# Mutating a nanobody against a RelE/ParE family toxin

The target is a bacterial RelE/ParE family toxin from a type II toxin-antitoxin system, and the binder is a 124-residue nanobody.

Target sequence: MDKIEKALRKLSPAERKSIKAVLRKIIKREIEGLDIKKLKGRGDIFRVRKGNIRIIYRVNNGETHILNISRRNEQTYDL

Starting nanobody sequence: EVQLLESGGGEVQPGGSLRLSCAASDFTFFLKAMSWYRQAPGKQREWVSTIFLAGKTNYAESVKGRFTISRDNAKNTLYLQMSSLRAEDTAVYYCARLDNRSNDYYNPANYDVWGQGTLVTVKP

Backbone model:
Amino acid sequence: MDKIEKALRKLSPAERKSIKAVLRKIIKREIEGLDIKKLKGRGDIFRVRKGNIRIIYRVNNGETHILNISRRNEQTYDL
Amino acid sequence: EVQLLESGGGEVQPGGSLRLSCAASDFTFFLKAMSWYRQAPGKQREWVSTIFLAGKTNYAESVKGRFTISRDNAKNTLYLQMSSLRAEDTAVYYCARLDNRSNDYYNPANYDVWGQGTLVTVKP
Repeated sequence: MDKIEKALRKLSPAERKSIKAVLRKIIKREIEGLDIKKLKGRGDIFRVRKGNIRIIYRVNNGETHILNISRRNEQTYDL
Repeated sequence: EVQLLESGGGEVQPGGSLRLSCAASDFTFFLKAMSWYRQAPGKQREWVSTIFLAGKTNYAESVKGRFTISRDNAKNTLYLQMSSLRAEDTAVYYCARLDNRSNDYYNPANYDVWGQGTLVTVKP
């Protein structure tokens, strides 16, 4: 089971539904209203927060990758 | 269990067309970049095409303009539309899932799930 699927399975059913909805918005580039921050020094990496959950993703030349899903106080792996 | 199941292979005349399908199960399909690879007898597995989450596509030069990769996220299915087929396109075609953290889609070691393959034969 890959890292992103493991992270999704750790969420409650309600959280998982909410986070999947945010992920669909990210993929469609419908980012208005999302709590988005571009990571400093990385022109292609973004963080979205939804409640206590963070999503880190990369967009480069239309190539979108979901890199991490974690709770706010969890350590993030080196990308 | 995570699975990829290819279908749609067969025999075809030169210049013909085929559409390959890859049914995905037991993972969140819309979050994964997906690729087609192919392997001719006695040769190494060769990258054919990649489609990313937002729909960006990349193609090997040898197939550009003849093959079209696409996906249907509602059906968890990856496609390869092949046209203007040539004898050198004869191969087993594989569907593959790219590891979330990899940008190197040319390297088969960066794929964490592979299908069983479907045979495409272009008659001489």

Residues are numbered sequentially along each chain, without an antibody numbering scheme. Nothing here is measured: structures and outcomes alike are computed predictions.

The target site has a helical part, where nonpolar Ile4, Leu23 and Ile27 lie among charged Glu5, Lys20 and Arg24, and a strand part that includes Arg58, Asn60 and Glu63 through Ile66. In the starting design, the nanobody's first binding loop, CDR1, meets the helices and target Asp2. CDR2 spans target Ile27 and the strands, while CDR3 reaches target Ile4 and Arg58. Each candidate is made from the running best and compared with it.

## Phe30 to Asp

What Phe30 to Asp does is reduce predicted binding. In CDR1, the phenylalanine ring rests against target Leu23, Arg24 and Ile27. Aspartate exchanges that packing for a salt bridge with Arg24. Elsewhere, binder Lys56 gains a hydrogen bond to the backbone of target Asn61, and binder Asp112 approaches the like-charged target Asp2. The new ion pair probably cannot repay the loss of nonpolar contact. The starting design remains the running best.

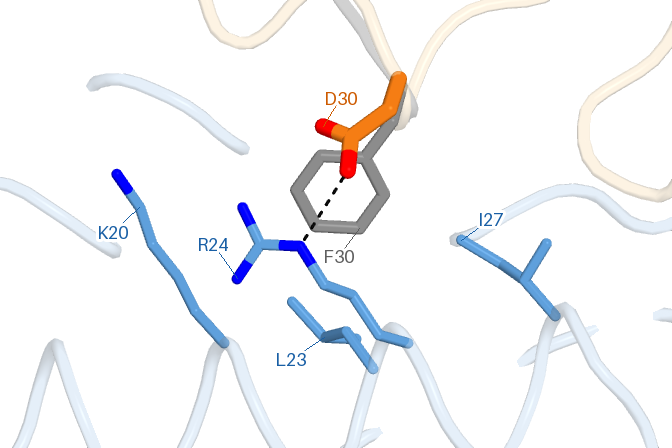
Binder Phe30 to Asp, with the old side chain in gray, the new one in orange, and target Lys20, Leu23, Arg24 and Ile27 in blue. Dashes in these pictures mark polar contacts in a single prediction; a bond that most other predictions lack is treated as absent in the text.

## Asp26 to Ser

Once Asp26 to Ser is introduced, the modelled interaction persists essentially unaltered. Neither side chain at this CDR1 position keeps a steady contact with the target, which may be why removing the charge matters so little. The mutation is not carried forward.

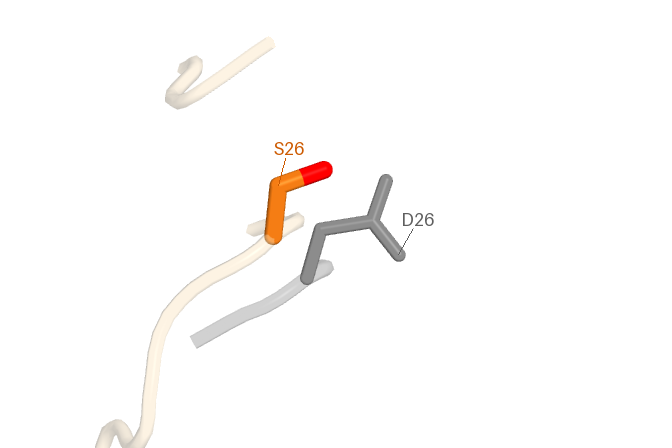
Binder Asp26 to Ser, with no target residue near enough to be drawn.

## Asn103 to Thr

With Asn103 changed to Thr, the binder's hold on the target is predicted to tighten. The CDR3 asparagine forms a hydrogen bond with target Arg58, whereas threonine packs against that residue. Binder Asp112 also comes close to the negative charge of target Asp2.

Threonine's methyl group may suit this strand surface better than an amide does, since an exposed hydrogen bond often gains little over bonding to water. This candidate becomes the running best.

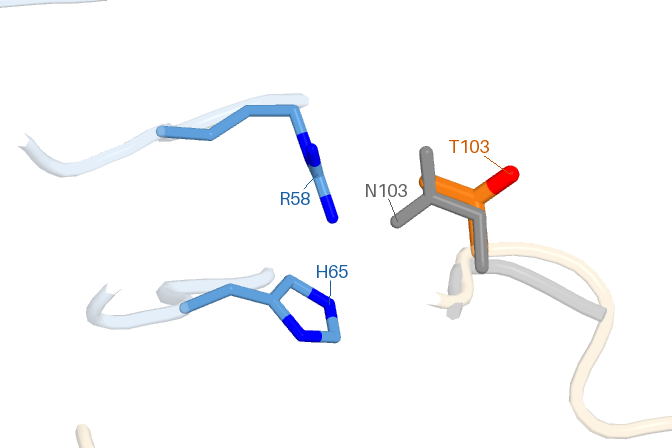
Binder Asn103 to Thr beside target Arg58 and His65.

## Phe30 to Trp

As for Phe30 to Trp, this candidate is predicted to bind more tightly. Tryptophan keeps the phenylalanine's contacts with target Leu23, Arg24 and Ile27 and extends to Lys20. Lysine and arginine have long hydrocarbon stems beneath their charged tips, so the larger ring plausibly covers more nonpolar surface along the helix. Trp30 joins Thr103 in the running best.

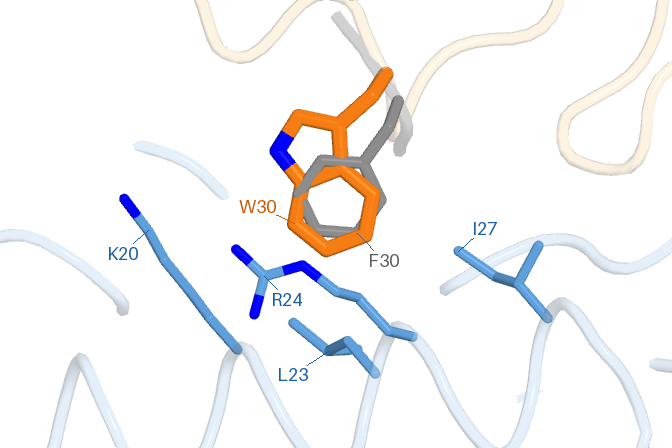
Binder Phe30 to Trp beside target Lys20, Leu23, Arg24 and Ile27.

## Leu53 to Tyr

The sequence containing Leu53 to Tyr is predicted to bind far more loosely. In the running best, this CDR2 leucine lies against target Ile27. With tyrosine, the binder cannot be placed reliably on the target, so there are no new contacts to interpret. One possibility is that the long, rigid ring does not fit where the target's helix meets its strand. Leu53 stays.

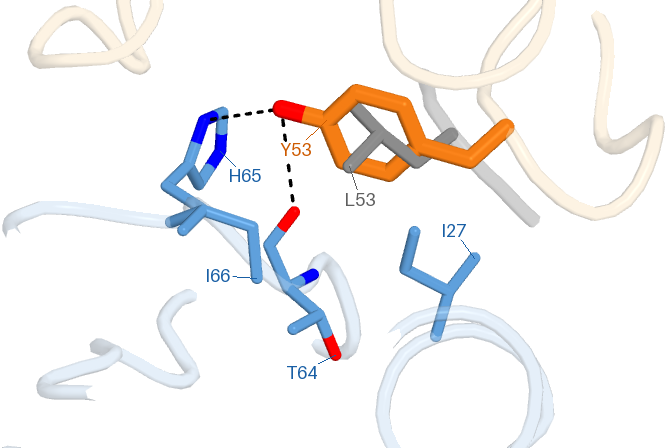
Binder Leu53 to Tyr with target Ile27, Thr64, His65 and Ile66.

## Ala54 to Ile and Tyr105 to His

What Ala54 to Ile and Tyr105 to His do together is lower the computed affinity. In CDR2, Ala54 only grazes target Ile27, and isoleucine brushes Ile27, Lys28 and Glu63 without packing firmly. In CDR3, Tyr105 has a glancing contact with target Glu63, while histidine has no lasting partner. These marginal contacts do not explain the decline, and neither mutation can be blamed separately. Both are dropped.

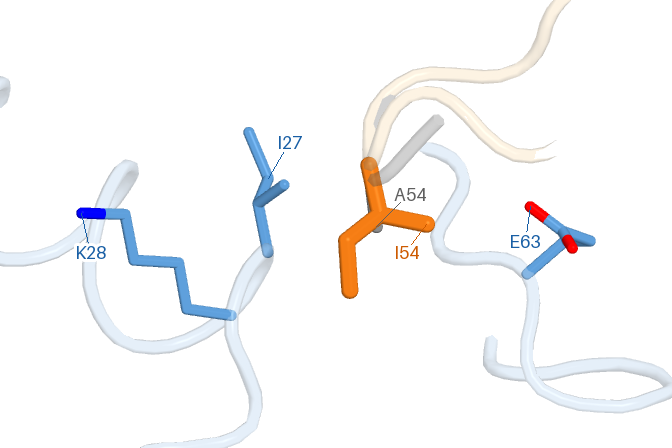
Binder Ala54 to Ile near target Ile27, Lys28 and Glu63.

## Thr28 to Ser

Once Thr28 to Ser is introduced, the predicted interaction strengthens. The CDR1 threonine forms hydrogen bonds to target Glu5 through both its backbone and its side chain, and serine retains only the side-chain bond. The contacts alone therefore do not account for the gain, though removing the methyl group may let the loop settle more comfortably. The running best now carries Ser28, Trp30 and Thr103.

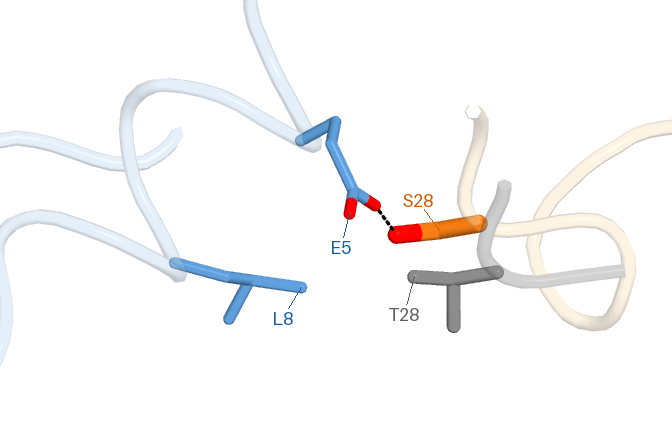
Binder Thr28 to Ser beside target Glu5 and Leu8.

## Leu31 to His

With Leu31 changed to His, the binder's hold is expected to loosen sharply. This CDR1 leucine sits against target Leu23. Histidine instead contacts target Ile4 and forms a hydrogen bond with Glu5, while the neighboring binder Trp30 loses its packing against target Lys20 and Arg24.

A polar ring appears to be a poor substitute on this nonpolar patch, and the cost seems to spread to the next residue in the loop. Leu31 is retained.

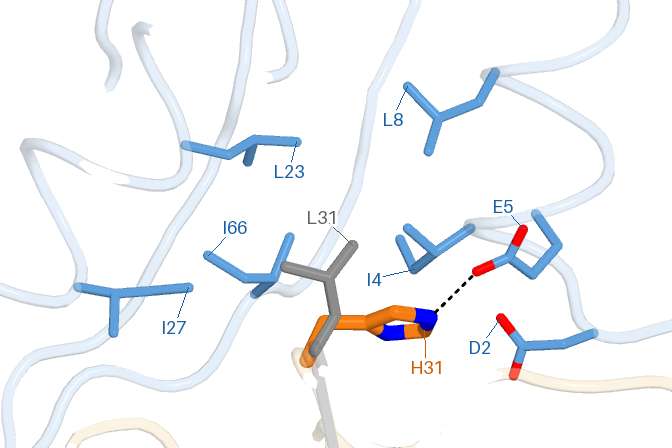
Binder Leu31 to His among target residues including Ile4, Glu5, Leu23 and Ile66.

## Phe52 to Leu

In the case of Phe52 to Leu, predicted binding is much like that of the running best. The CDR2 phenylalanine lies across target Glu63 and His65, while leucine reaches only Glu63. The contact with His65 apparently contributes little. With no clear gain, the running best keeps Phe52.

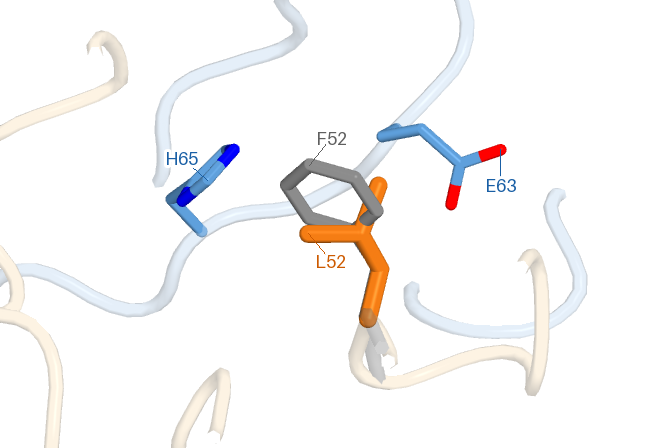
Binder Phe52 to Leu beside target Glu63 and His65.

## Phe52 to His

The sequence containing Phe52 to His binds with about the same predicted tightness. Like leucine, histidine keeps the contact with target Glu63 and gives up the one with His65. Aromatic, aliphatic and polar side chains fare alike, suggesting that this polar stretch of strand makes few demands on binder position 52. The running best is unchanged.

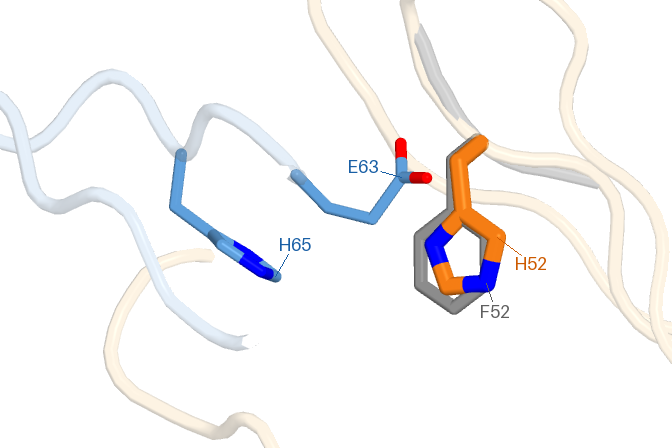
Binder Phe52 to His beside target Glu63 and His65.

## Ser28 to Arg

What Ser28 to Arg does is weaken predicted binding. Serine's hydrogen bond to target Glu5 gives way to a salt bridge, and the longer side chain also leans on target Leu8. However, it brings a positive charge near target Arg16 and Lys20, and binder Trp30 loses contact with Lys20.

Repulsion and disturbed packing probably outweigh the salt bridge, since a charge responds to all its neighbors. Ser28 stays.

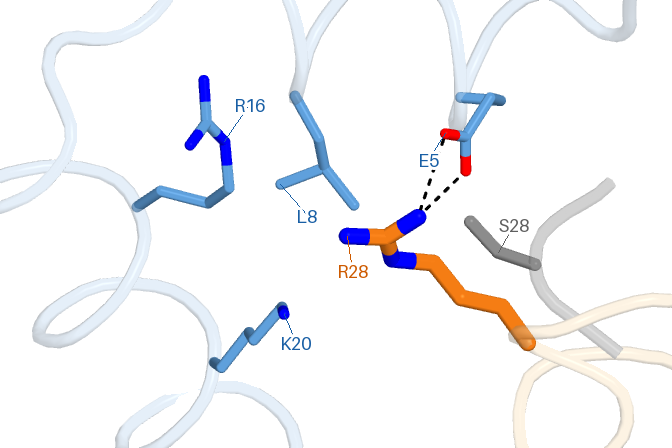
Binder Ser28 to Arg with target Glu5, Leu8, Arg16 and Lys20.

## Leu53 to Thr

Once Leu53 to Thr is introduced, the modelled interaction weakens. Threonine preserves the contact with target Ile27 and adds a hydrogen bond to the backbone of target Thr64. Elsewhere, binder Phe27 gains packing against target Asp2, while binder Trp30 loses it against target Lys20. The shorter, more polar side chain likely fills this space less well than leucine, even with its added bond. The candidate is set aside.

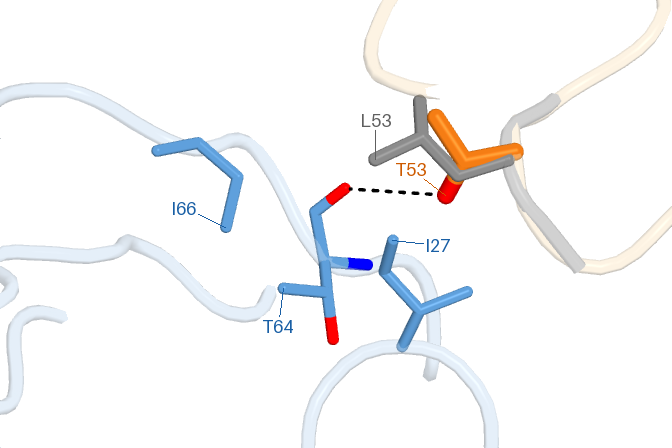
Binder Leu53 to Thr beside target Ile27, Thr64 and Ile66.

## Thr103 to Gln

With Thr103 changed to Gln, the binder's hold is predicted to loosen. In the current running best, threonine rests on target Asn60 and His65, whereas glutamine lies against Arg58. Binder Arg101 loses its backbone hydrogen bond to that same arginine. Contacts shift in CDR2 as well: binder Leu53 gains target Thr64 and Ile66, and binder Lys56 moves from target Glu63 to Gly62.

Both amides tried at position 103 fare worse than threonine, suggesting a preference for a branched, less polar side chain. Glutamine is not carried forward.

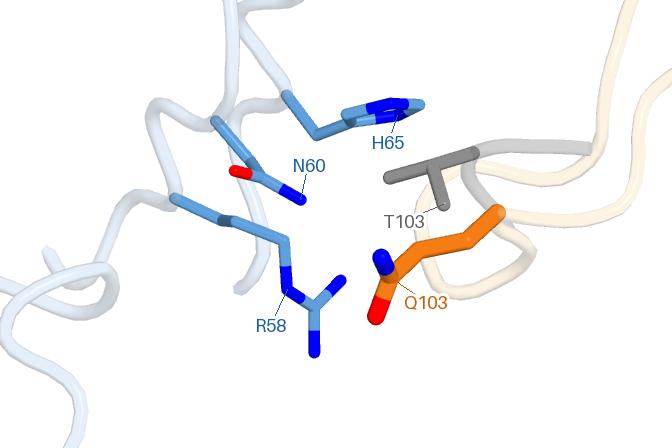
Binder Thr103 to Gln with target Arg58, Asn60 and His65.

## Leu31 to Pro

As for Leu31 to Pro, this candidate is predicted to bind much more loosely. Leucine contacts target Leu23, but the proline variant yields no dependable arrangement of the complex. Proline lacks leucine's reach and restricts the backbone, so it may both remove packing and distort CDR1. Together with the histidine result, this points to a need for an extended nonpolar side chain. Leu31 remains.

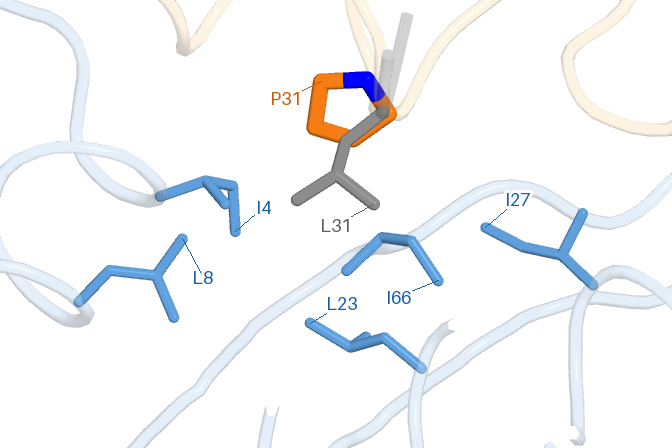
Binder Leu31 to Pro, overlaid on the earlier design's pose, with target Ile4, Leu8, Leu23, Ile27 and Ile66.

## Phe27 to Leu and Thr103 to Ile

The sequence containing Phe27 to Leu and Thr103 to Ile is predicted to bind more tightly. In CDR1, Phe27 only skims target Asp2 and Glu5, whereas leucine packs against Glu5 and makes a backbone hydrogen bond to it. In CDR3, isoleucine keeps threonine's contacts with target Asn60 and His65.

Several neighbors also change partners. Binder Ser28 switches its hydrogen bond from target Glu5 to Asp2, binder Val2 comes to rest on that aspartate, and binder Asp26 brings a like charge near it. The gain could reflect a better seated CDR1, more nonpolar packing at position 103, or both, since neither mutation is tested alone. Both enter the running best.

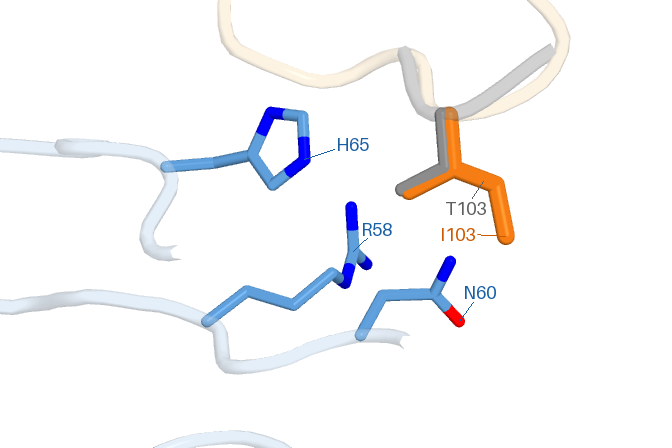
Binder Thr103 to Ile with target Arg58, Asn60 and His65.

## Leu53 to Val

What Leu53 to Val does is greatly reduce predicted binding. Valine still touches target Ile27, as leucine does. Binder Lys56 gains a salt bridge with target Glu63, and binder Arg97 gains contact with target Asp2, while binder Val2 and Ile103 lose their respective contacts with target Asp2 and Asn60.

These exchanges do not readily explain so large a decline. Valine is shorter and branches closer to the backbone, so leucine's shape may matter as well as its nonpolar character. The running best keeps Leu53.

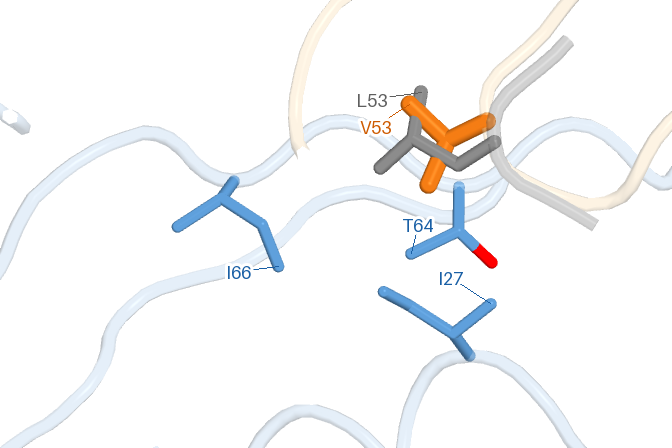
Binder Leu53 to Val beside target Ile27, Thr64 and Ile66.

## Phe27 to Leu, Thr28 to Ser, Phe30 to Trp and Asn103 to Ile

The best design overall carries these four mutations. It is predicted to bind far better than the starting design, and its interface is modelled with confidence.

Final nanobody sequence: EVQLLESGGGEVQPGGSLRLSCAASDLSFWLKAMSWYRQAPGKQREWVSTIFLAGKTNYAESVKGRFTISRDNAKNTLYLQMSSLRAEDTAVYYCARLDNRSIDYYNPANYDVWGQGTLVTVKP

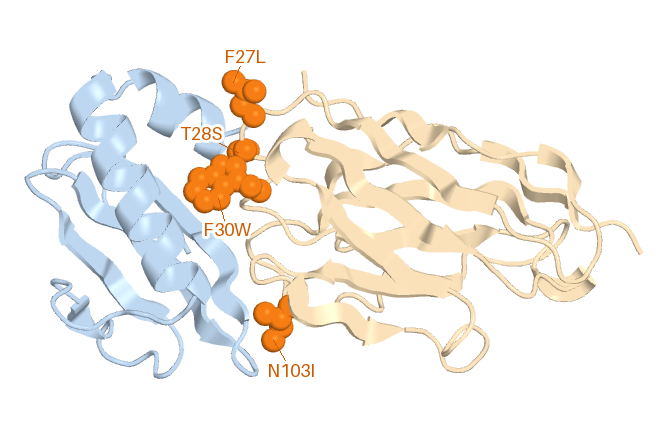
The whole final complex, with the target in pale blue, the binder in pale orange and the side chains that differ from the start as orange spheres.

## What the target favors

The predictions favor well-fitted nonpolar side chains around target Leu23 and Ile27. Binder position 30 does best with a large aromatic ring lying along the helix, and positions 31 and 53 with leucine. In the final complex, binder Leu31 contacts target Leu23 and Ile66, and binder Leu53 contacts target Ile27. Every replacement tried for either leucine lowers predicted binding, usually by a large margin.

Near target Asp2 and Glu5, the predictions favor a small hydrogen-bonding serine at binder position 28, while binder Lys32 and Arg97, neither of which is varied, form salt bridges with Asp2. Over target Asn60 and His65, binder position 103 suits a branched side chain: threonine is supported on its own, and isoleucine only together with binder Leu27. Binder positions 26 and 52 tolerate the substitutions tried.

The changes to avoid, according to the predictions, are aspartate at binder position 30, arginine at 28, an amide at 103, histidine or proline at 31, and a bulkier or shorter side chain at 53. Against this target, a new salt bridge or hydrogen bond does not appear to compensate for lost nonpolar packing.